How does a nanobody grip a site where greasy side chains sit among charges of both signs? The target here, a HAD-superfamily hydrolase (subfamily IA, variant 1) from Halobacteria, posed that problem, with tryptophans and leucines close to acids and arginines that are costly to bury without partners. All structures and outcomes below came from computing and comparing modelled interfaces, and none was measured.

Target sequence: MIDDVSAVVYDLDGTLVNLVVNWKQVARDVADVLSDHGVDASGADLWAMLDLADEANARGAVESVIGDHECLGARRSKRLPHADELLRRDVPVGVCSLNCEASCHVSLETHGLADAVDAVVGRDSVPTRKPDPEPLRATLRTLGIDGPALFIGDSPRDELTAERAGVAFEYV

Starting nanobody: QVQLQESGGGLVQPGGSLRLSCAASGDTFILDAVGWYRQSPGKQRELVATITTGGRTEHVYSVKGRFTISRENAKNAWYLQMNSLKPEDTGVYYCHAEIFNSGHSWGQGTQVTVSS

The two are predicted to dock like this:
Amino acid sequence: MIDDVSAVVYDLDGTLVNLVVNWKQVARDVADVLSDHGVDASGADLWAMLDLADEANARGAVESVIGDHECLGARRSKRLPHADELLRRDVPVGVCSLNCEASCHVSLETHGLADAVDAVVGRDSVPTRKPDPEPLRATLRTLGIDGPALFIGDSPRDELTAERAGVAFEYV
Amino acid sequence: QVQLQESGGGLVQPGGSLRLSCAASGDTFILDAVGWYRQSPGKQRELVATITTGGRTEHVYSVKGRFTISRENAKNAWYLQMNSLKPEDTGVYYCHAEIFNSGHSWGQGTQVTVSS
């Protein structure tokens, strides 16, 4: 049990809440936005479409579409048991998520967690994404913590992020 | 929800080879990094190999040079070629996928037994 830490960071989707997002529809909507900017995204996945959006100066429009879907999914999300554990923490708490920052805030507000969370890093908060260690490092910097931290998540991607950042990890 | 199906496990003599396959199916999914994990008798599940959509691979040291992970993005499938198998490679092998955006899924596992 890793309970003697100076901060705790949680993943969002699959850890604190279950978001309700139809990612196939997101991909269709993003492809439509790219088409409006003259970009053919046939065969590309959403990560590749984000790269294409950057190249075409359409990242803002694409992120707006994805973010709208994620915020809607956050309003419809289901609370998970670790949300109660978060509320019982007596150290600074952060959220580090692949979802956009706005949807993280909507999820936290929807489930009464927002006042208990001191830092939020989403997909659009930093230039890189998990399993790169920077999103987790940025979360900890915002929390202002010089001591040991714990990252709690539900996937090997989160575990690898913590390993690369030199941070202890616990599965939900 | 994404469902993963392993195939290719079985019994093989030391020094032999097996090829594991994983296929992803379901609705509303886009794969990110995929991989293979194994659970040996009496041990925790451990990473064997991963591969990103762009083809970057990582392998655990004990299998480096003997196992090769590969993937077919268009088919949502990935493979583990296992050569020069040793008794310590015995275990249940699970395929795993990270799913855009924050999801993931595990297969049900396939048994690999390396024994005379």

Numbering runs sequentially along each chain, with no antibody scheme, and every swap was in the binder.

The first design, I30L in CDR1, was a better predicted binder. I30 had only grazed the target's W23, A27, D45 and L46, whereas leucine settled against W23, and the binder's neighboring F29 gained packing on the target's W23, K24 and A27. Moving the side chain's branch away from the backbone may have let the loop lie closer. This became the current lead.

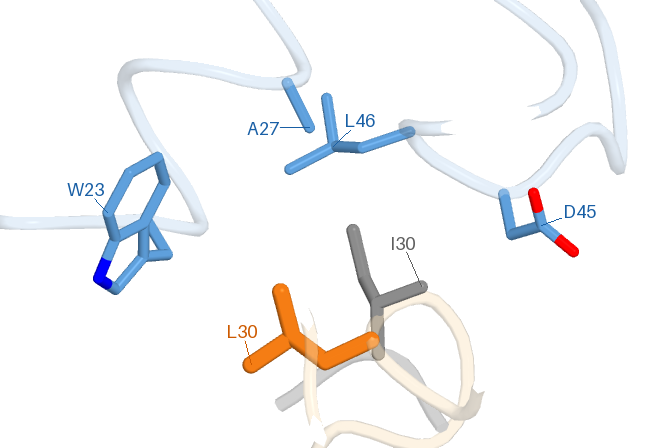
I30L, with the old side chain gray, the new one orange, and target residues W23, A27, D45 and L46 blue. Here and below, any dashes link polar atoms that lie close in one sampled model; some don't hold up in repeat predictions, and the text doesn't count them.

With I99L in CDR3, computed binding went up sharply, and the swap was kept. Either residue made just a backbone hydrogen bond to the target's R157. Next door, the binder's F100 now reached the target's I66 and R123, although the binder's N101 lost its hydrogen bonds to the target's E70 and R123. The gain was probably indirect, through deeper seating of the phenyl ring.

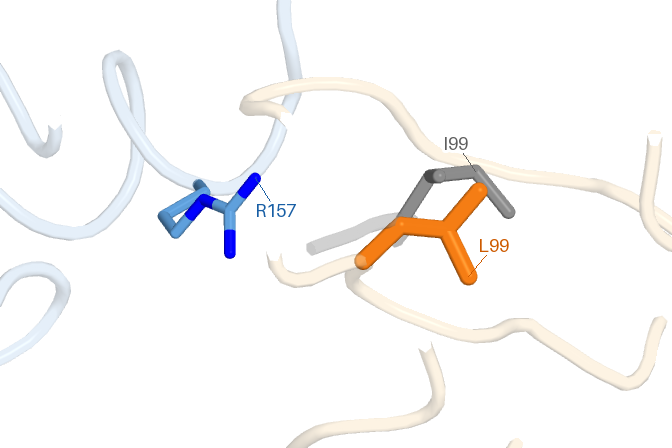
I99L beside target R157.

The calculation disfavored E58T, L99R and F100Y together. Threonine in CDR2 gave up E58's salt bridge to the target's R164, and tyrosine kept the target's W23, L46, W47 and L50 but missed I66 and R123. R99 retained the backbone bond to the target's R157. No single swap could be blamed, and the lead stood.

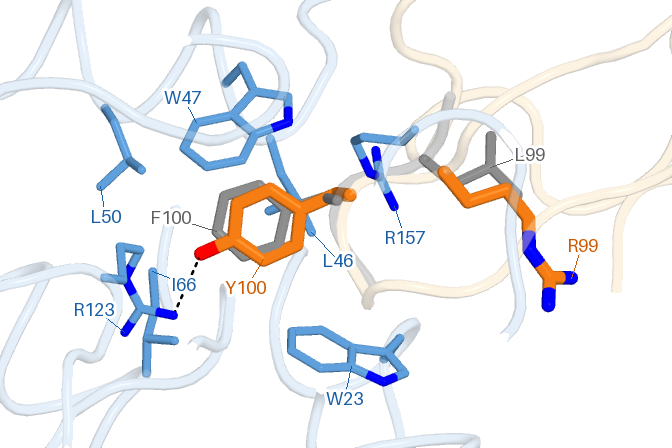
F100Y and L99R with target W23, L46, W47, L50, I66, R123 and R157.

Combining F29W, L99F and F100D gave a far poorer predicted binder, with no reliable placement on the target. The binder's F29 and F100 had both rested on the hydrophobic surface around the target's W23 and L46. Putting a carboxylate there was a plausible cause, though the two bulkier rings could also have interfered.

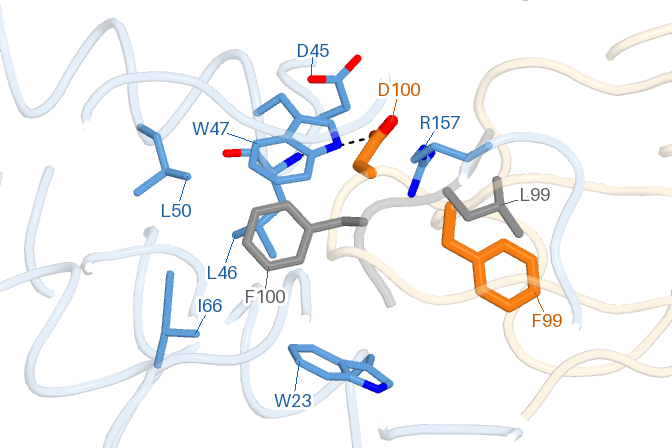
F100D and L99F with target W23, D45, L46, W47, L50, I66 and R157.

T53R in CDR2 left computed binding about the same and was not kept. Threonine had hardly reached the target's D45, while arginine formed salt bridges with D45 and D51 and lay against W47 and A48. The contacts did not explain the lack of gain, though exposed salt bridges often only repay the cost of shedding water.

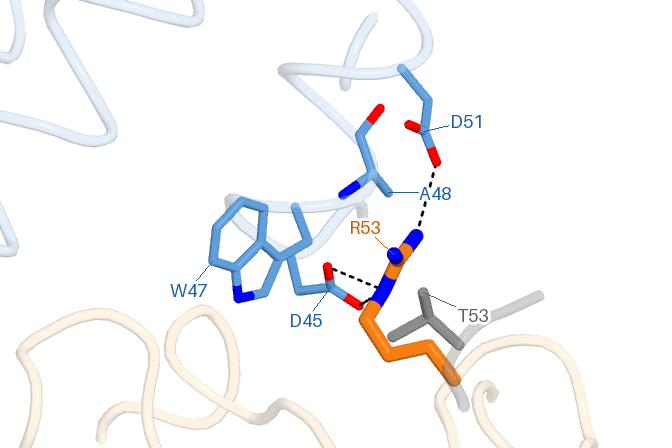
T53R with target D45, W47, A48 and D51.

A design carrying D32M, H96Y and N101W was predicted to bind much more weakly. Methionine stayed on the target's W47 but lost D32's hydrogen bond to it and its salt bridges to R129 and R157. Y96 met the target's P156 as histidine had. W101 spread from the target's W23 onto L50, I66 and R123, territory of the binder's F100, and the whole binder shifted. Crowding and lost charge pairing may both have contributed.

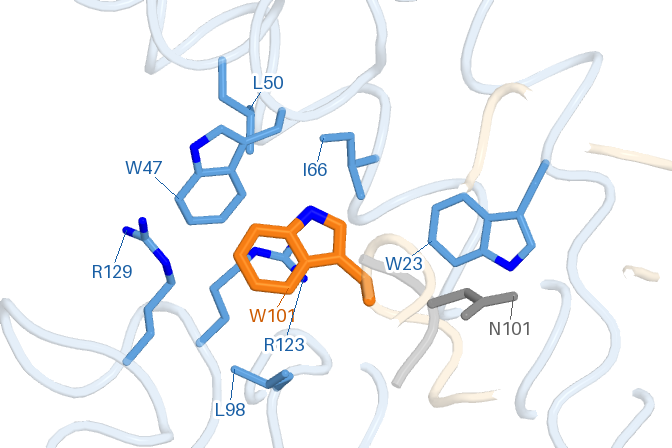
N101W with target W23, W47, L50, I66, L98, R123 and R129.

T53R, F100Y and N101S together were favored by the calculation, and all three entered the current lead. Asparagine had merely rested on the target's W23, but the smaller serine also hydrogen-bonded to E70, N99, R123 and the backbone of L98. Y100 kept most of the hydrophobic contacts, and R53 paired with the target's D45 and lay on W47. The backbones of the binder's L30 and L31 gained hydrogen bonds to that tryptophan, while D32 lost its own. Serine's polar network was an appealing explanation, but the credit belonged to the set.

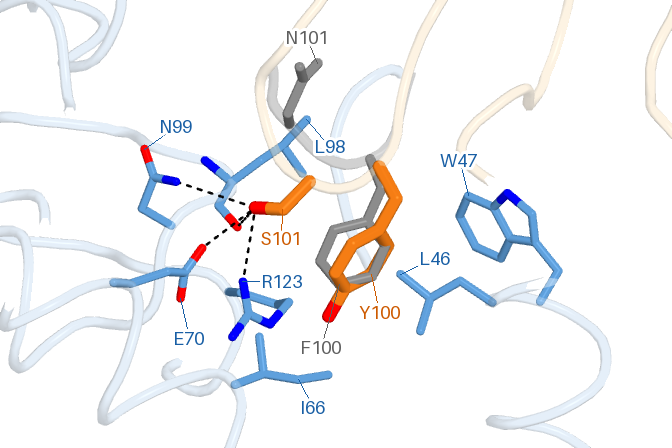
F100Y and N101S with target L46, W47, I66, E70, L98, N99 and R123.

Computed binding fell steeply with L30N, E58N and E98I, and no dependable pose emerged. These swaps removed the leucine on the target's W23 and the glutamates paired with its R164 and R157. Losing hydrophobic and ionic anchors at once was probably too much.

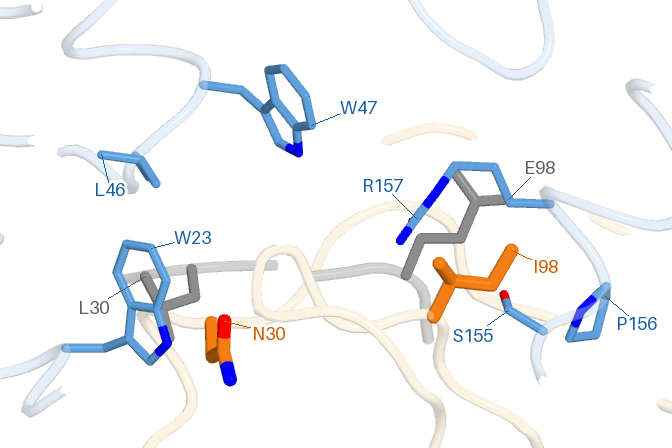
L30N and E98I with target W23, L46, W47, S155, P156 and R157.

H104E in CDR3 made a much poorer predicted binder. Histidine had hydrogen-bonded to the target's D154 and packed against D154 and S155. Glutamate touched only S155 and P156, and the binder's H96 lost its contact with that proline. A likely reason was that a carboxylate could not donate the hydrogen bond and would be repelled by the aspartate.

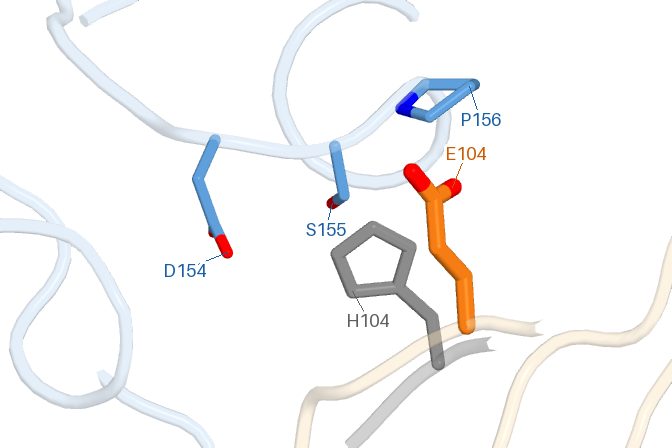
H104E with target D154, S155 and P156.

E98D, Y100F and S102D sent computed binding down. The shorter D98 still touched the target's R157 but no longer formed the salt bridge. S102 had hydrogen-bonded to the target's D13 and N99, whereas D102 found a salt bridge with K130 but sat near the like charges of D11 and D158. F100 kept the ring's packing and added the target's R123, so the aspartates were the likelier culprits.

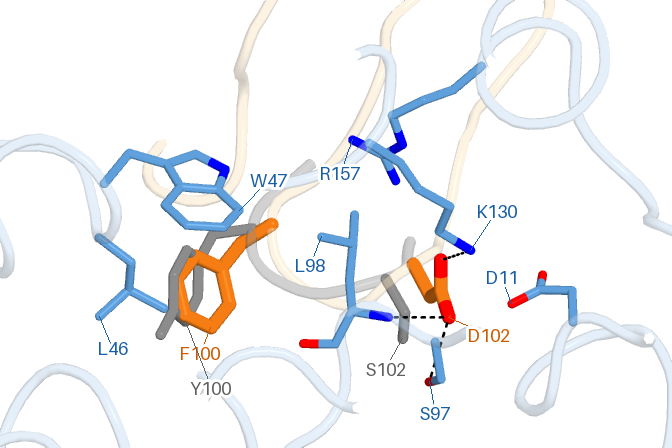
Y100F and S102D with target D11, L46, W47, S97, L98, K130 and R157.

S102Y alone was also predicted to bind more weakly. Tyrosine packed against the target's D13, W23 and N99 but gave up serine's hydrogen bonds to D13, N99 and R157, and the binder's S101 lost its bond to N99. This polar niche apparently suited a hydroxyl held close to the backbone.

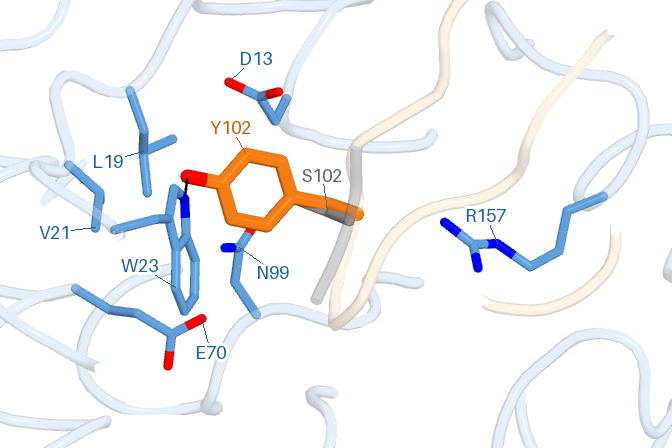
S102Y with target D13, L19, V21, W23, E70, N99 and R157.

The calculation strongly disfavored L99M, Y100D and S101D, and could not place the binder with confidence. L99 had made little contact, but one aspartate replaced the ring on the hydrophobic patch and the other replaced a serine bonded to the target's E70. Burying charge and confronting an acid both seemed costly.

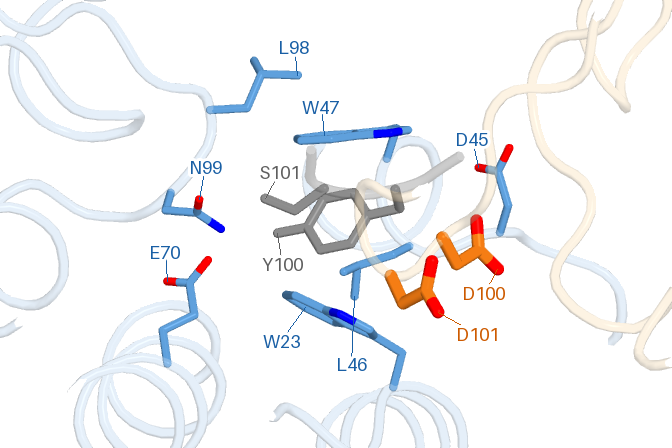
Y100D and S101D with target W23, D45, L46, W47, E70, L98 and N99.

Y100I by itself brought a large drop in computed binding. Isoleucine held the target's L46 and W47 but did not reach W23, L50 or I66. The CDR1 backbone bonds to W47 disappeared, as did the bond from the binder's S101 to the target's E70. Hydrophobicity alone was evidently not enough without a ring's length and breadth.

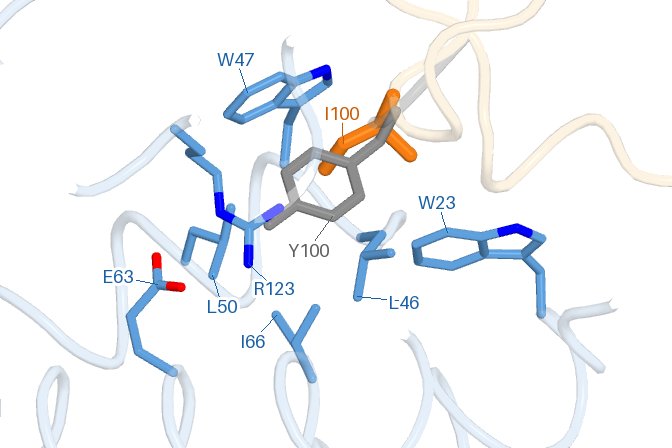
Y100I with target W23, L46, W47, L50, E63, I66 and R123.

E98Q, Y100L and S101D yielded a far poorer predicted binder with no trustworthy pose. Glutamine removed the charge that had paired with the target's R157, leucine replaced the ring, and aspartate again took the position facing the target's E70. Their separate effects could not be untangled.

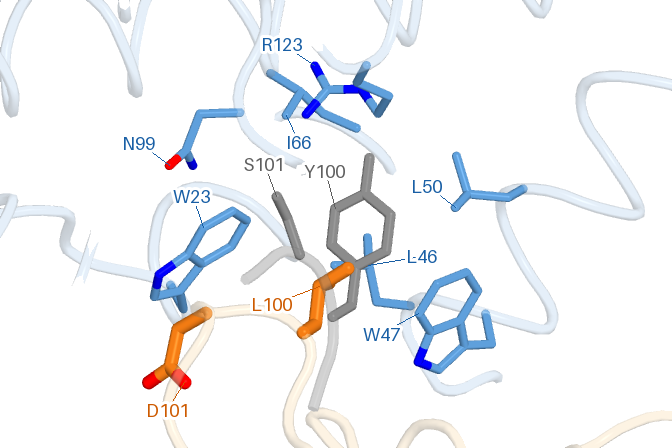
Y100L and S101D with target W23, L46, W47, L50, I66, N99 and R123.

R53S was predicted to bind much more weakly. Serine scarcely reached the target's D45, so the salt bridge and the packing on W47 were gone, along with the backbone bonds from the binder's L30 and L31 to W47. Since arginine had offered nothing over threonine earlier, its value may have depended on the arrangement that came with Y100 and S101.

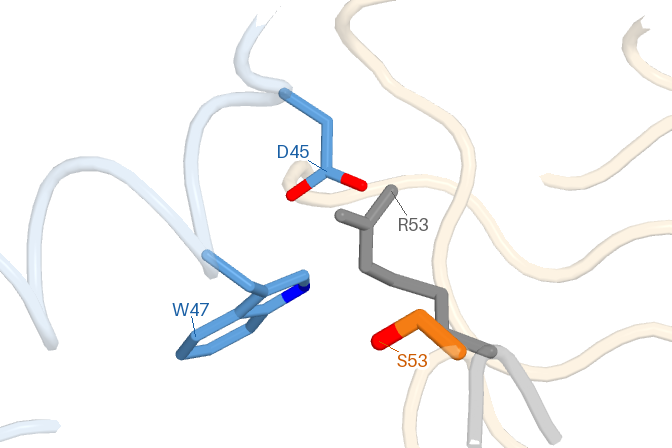
R53S with target D45 and W47.

Computed binding also went down sharply with Y100R. Arginine still lay along the target's L46, W47 and L50, but it lost W23 and I66 and brought a positive charge near the target's R59. The binder's S101 lost its bonds to the target's E70 and L98 backbone. Length apparently could not substitute for an uncharged aromatic face.

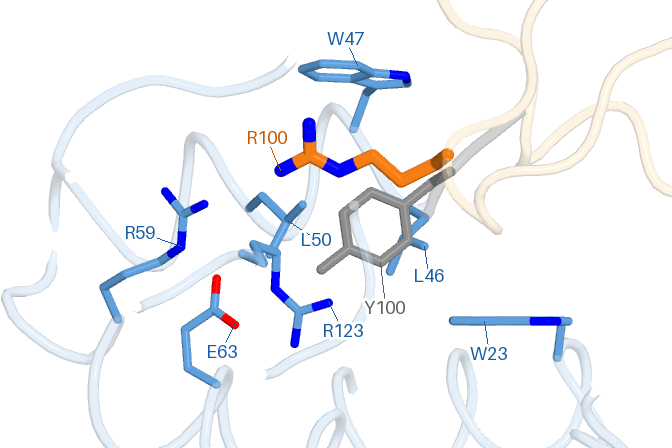
Y100R with target W23, L46, W47, L50, R59, E63 and R123.

The best design overall was therefore the lead carrying I30L, T53R, I99L, F100Y and N101S. It was a far better predicted binder than the start, with a confidently modelled interface.

Its sequence: QVQLQESGGGLVQPGGSLRLSCAASGDTFLLDAVGWYRQSPGKQRELVATITRGGRTEHVYSVKGRFTISRENAKNAWYLQMNSLKPEDTGVYYCHAELYSSGHSWGQGTQVTVSS

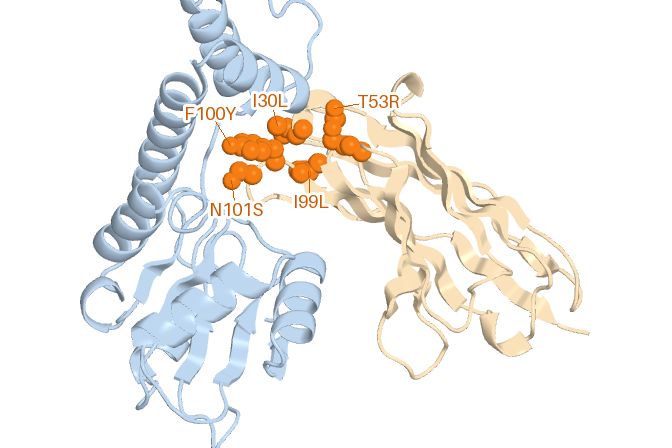
The whole final complex, with the target pale blue, the binder pale orange, and side chains that differ from the start as orange spheres.

For this target, the predictions favored tyrosine or phenylalanine at binder position 100, spanning the target's W23, L46, W47, L50 and I66, with the binder's F29 and L30 also covering W23. Leucine was preferred to isoleucine at both 30 and 99. Beside that hydrophobic core, they favored small hydrogen-bonding residues, with the binder's S101 facing the target's E70 and S102 facing D13. Around the edge, the best design paired the binder's R53 with the target's D45, H104 with D154, and E98 and E58 with R157 and R164, though those glutamates were never changed alone. The calculations argued against aliphatic or charged residues at 100, bulky rings at 101 or 102, serine at 53 in this lead, and acids at 101, 102 or 104, where the target already had carboxylates of its own.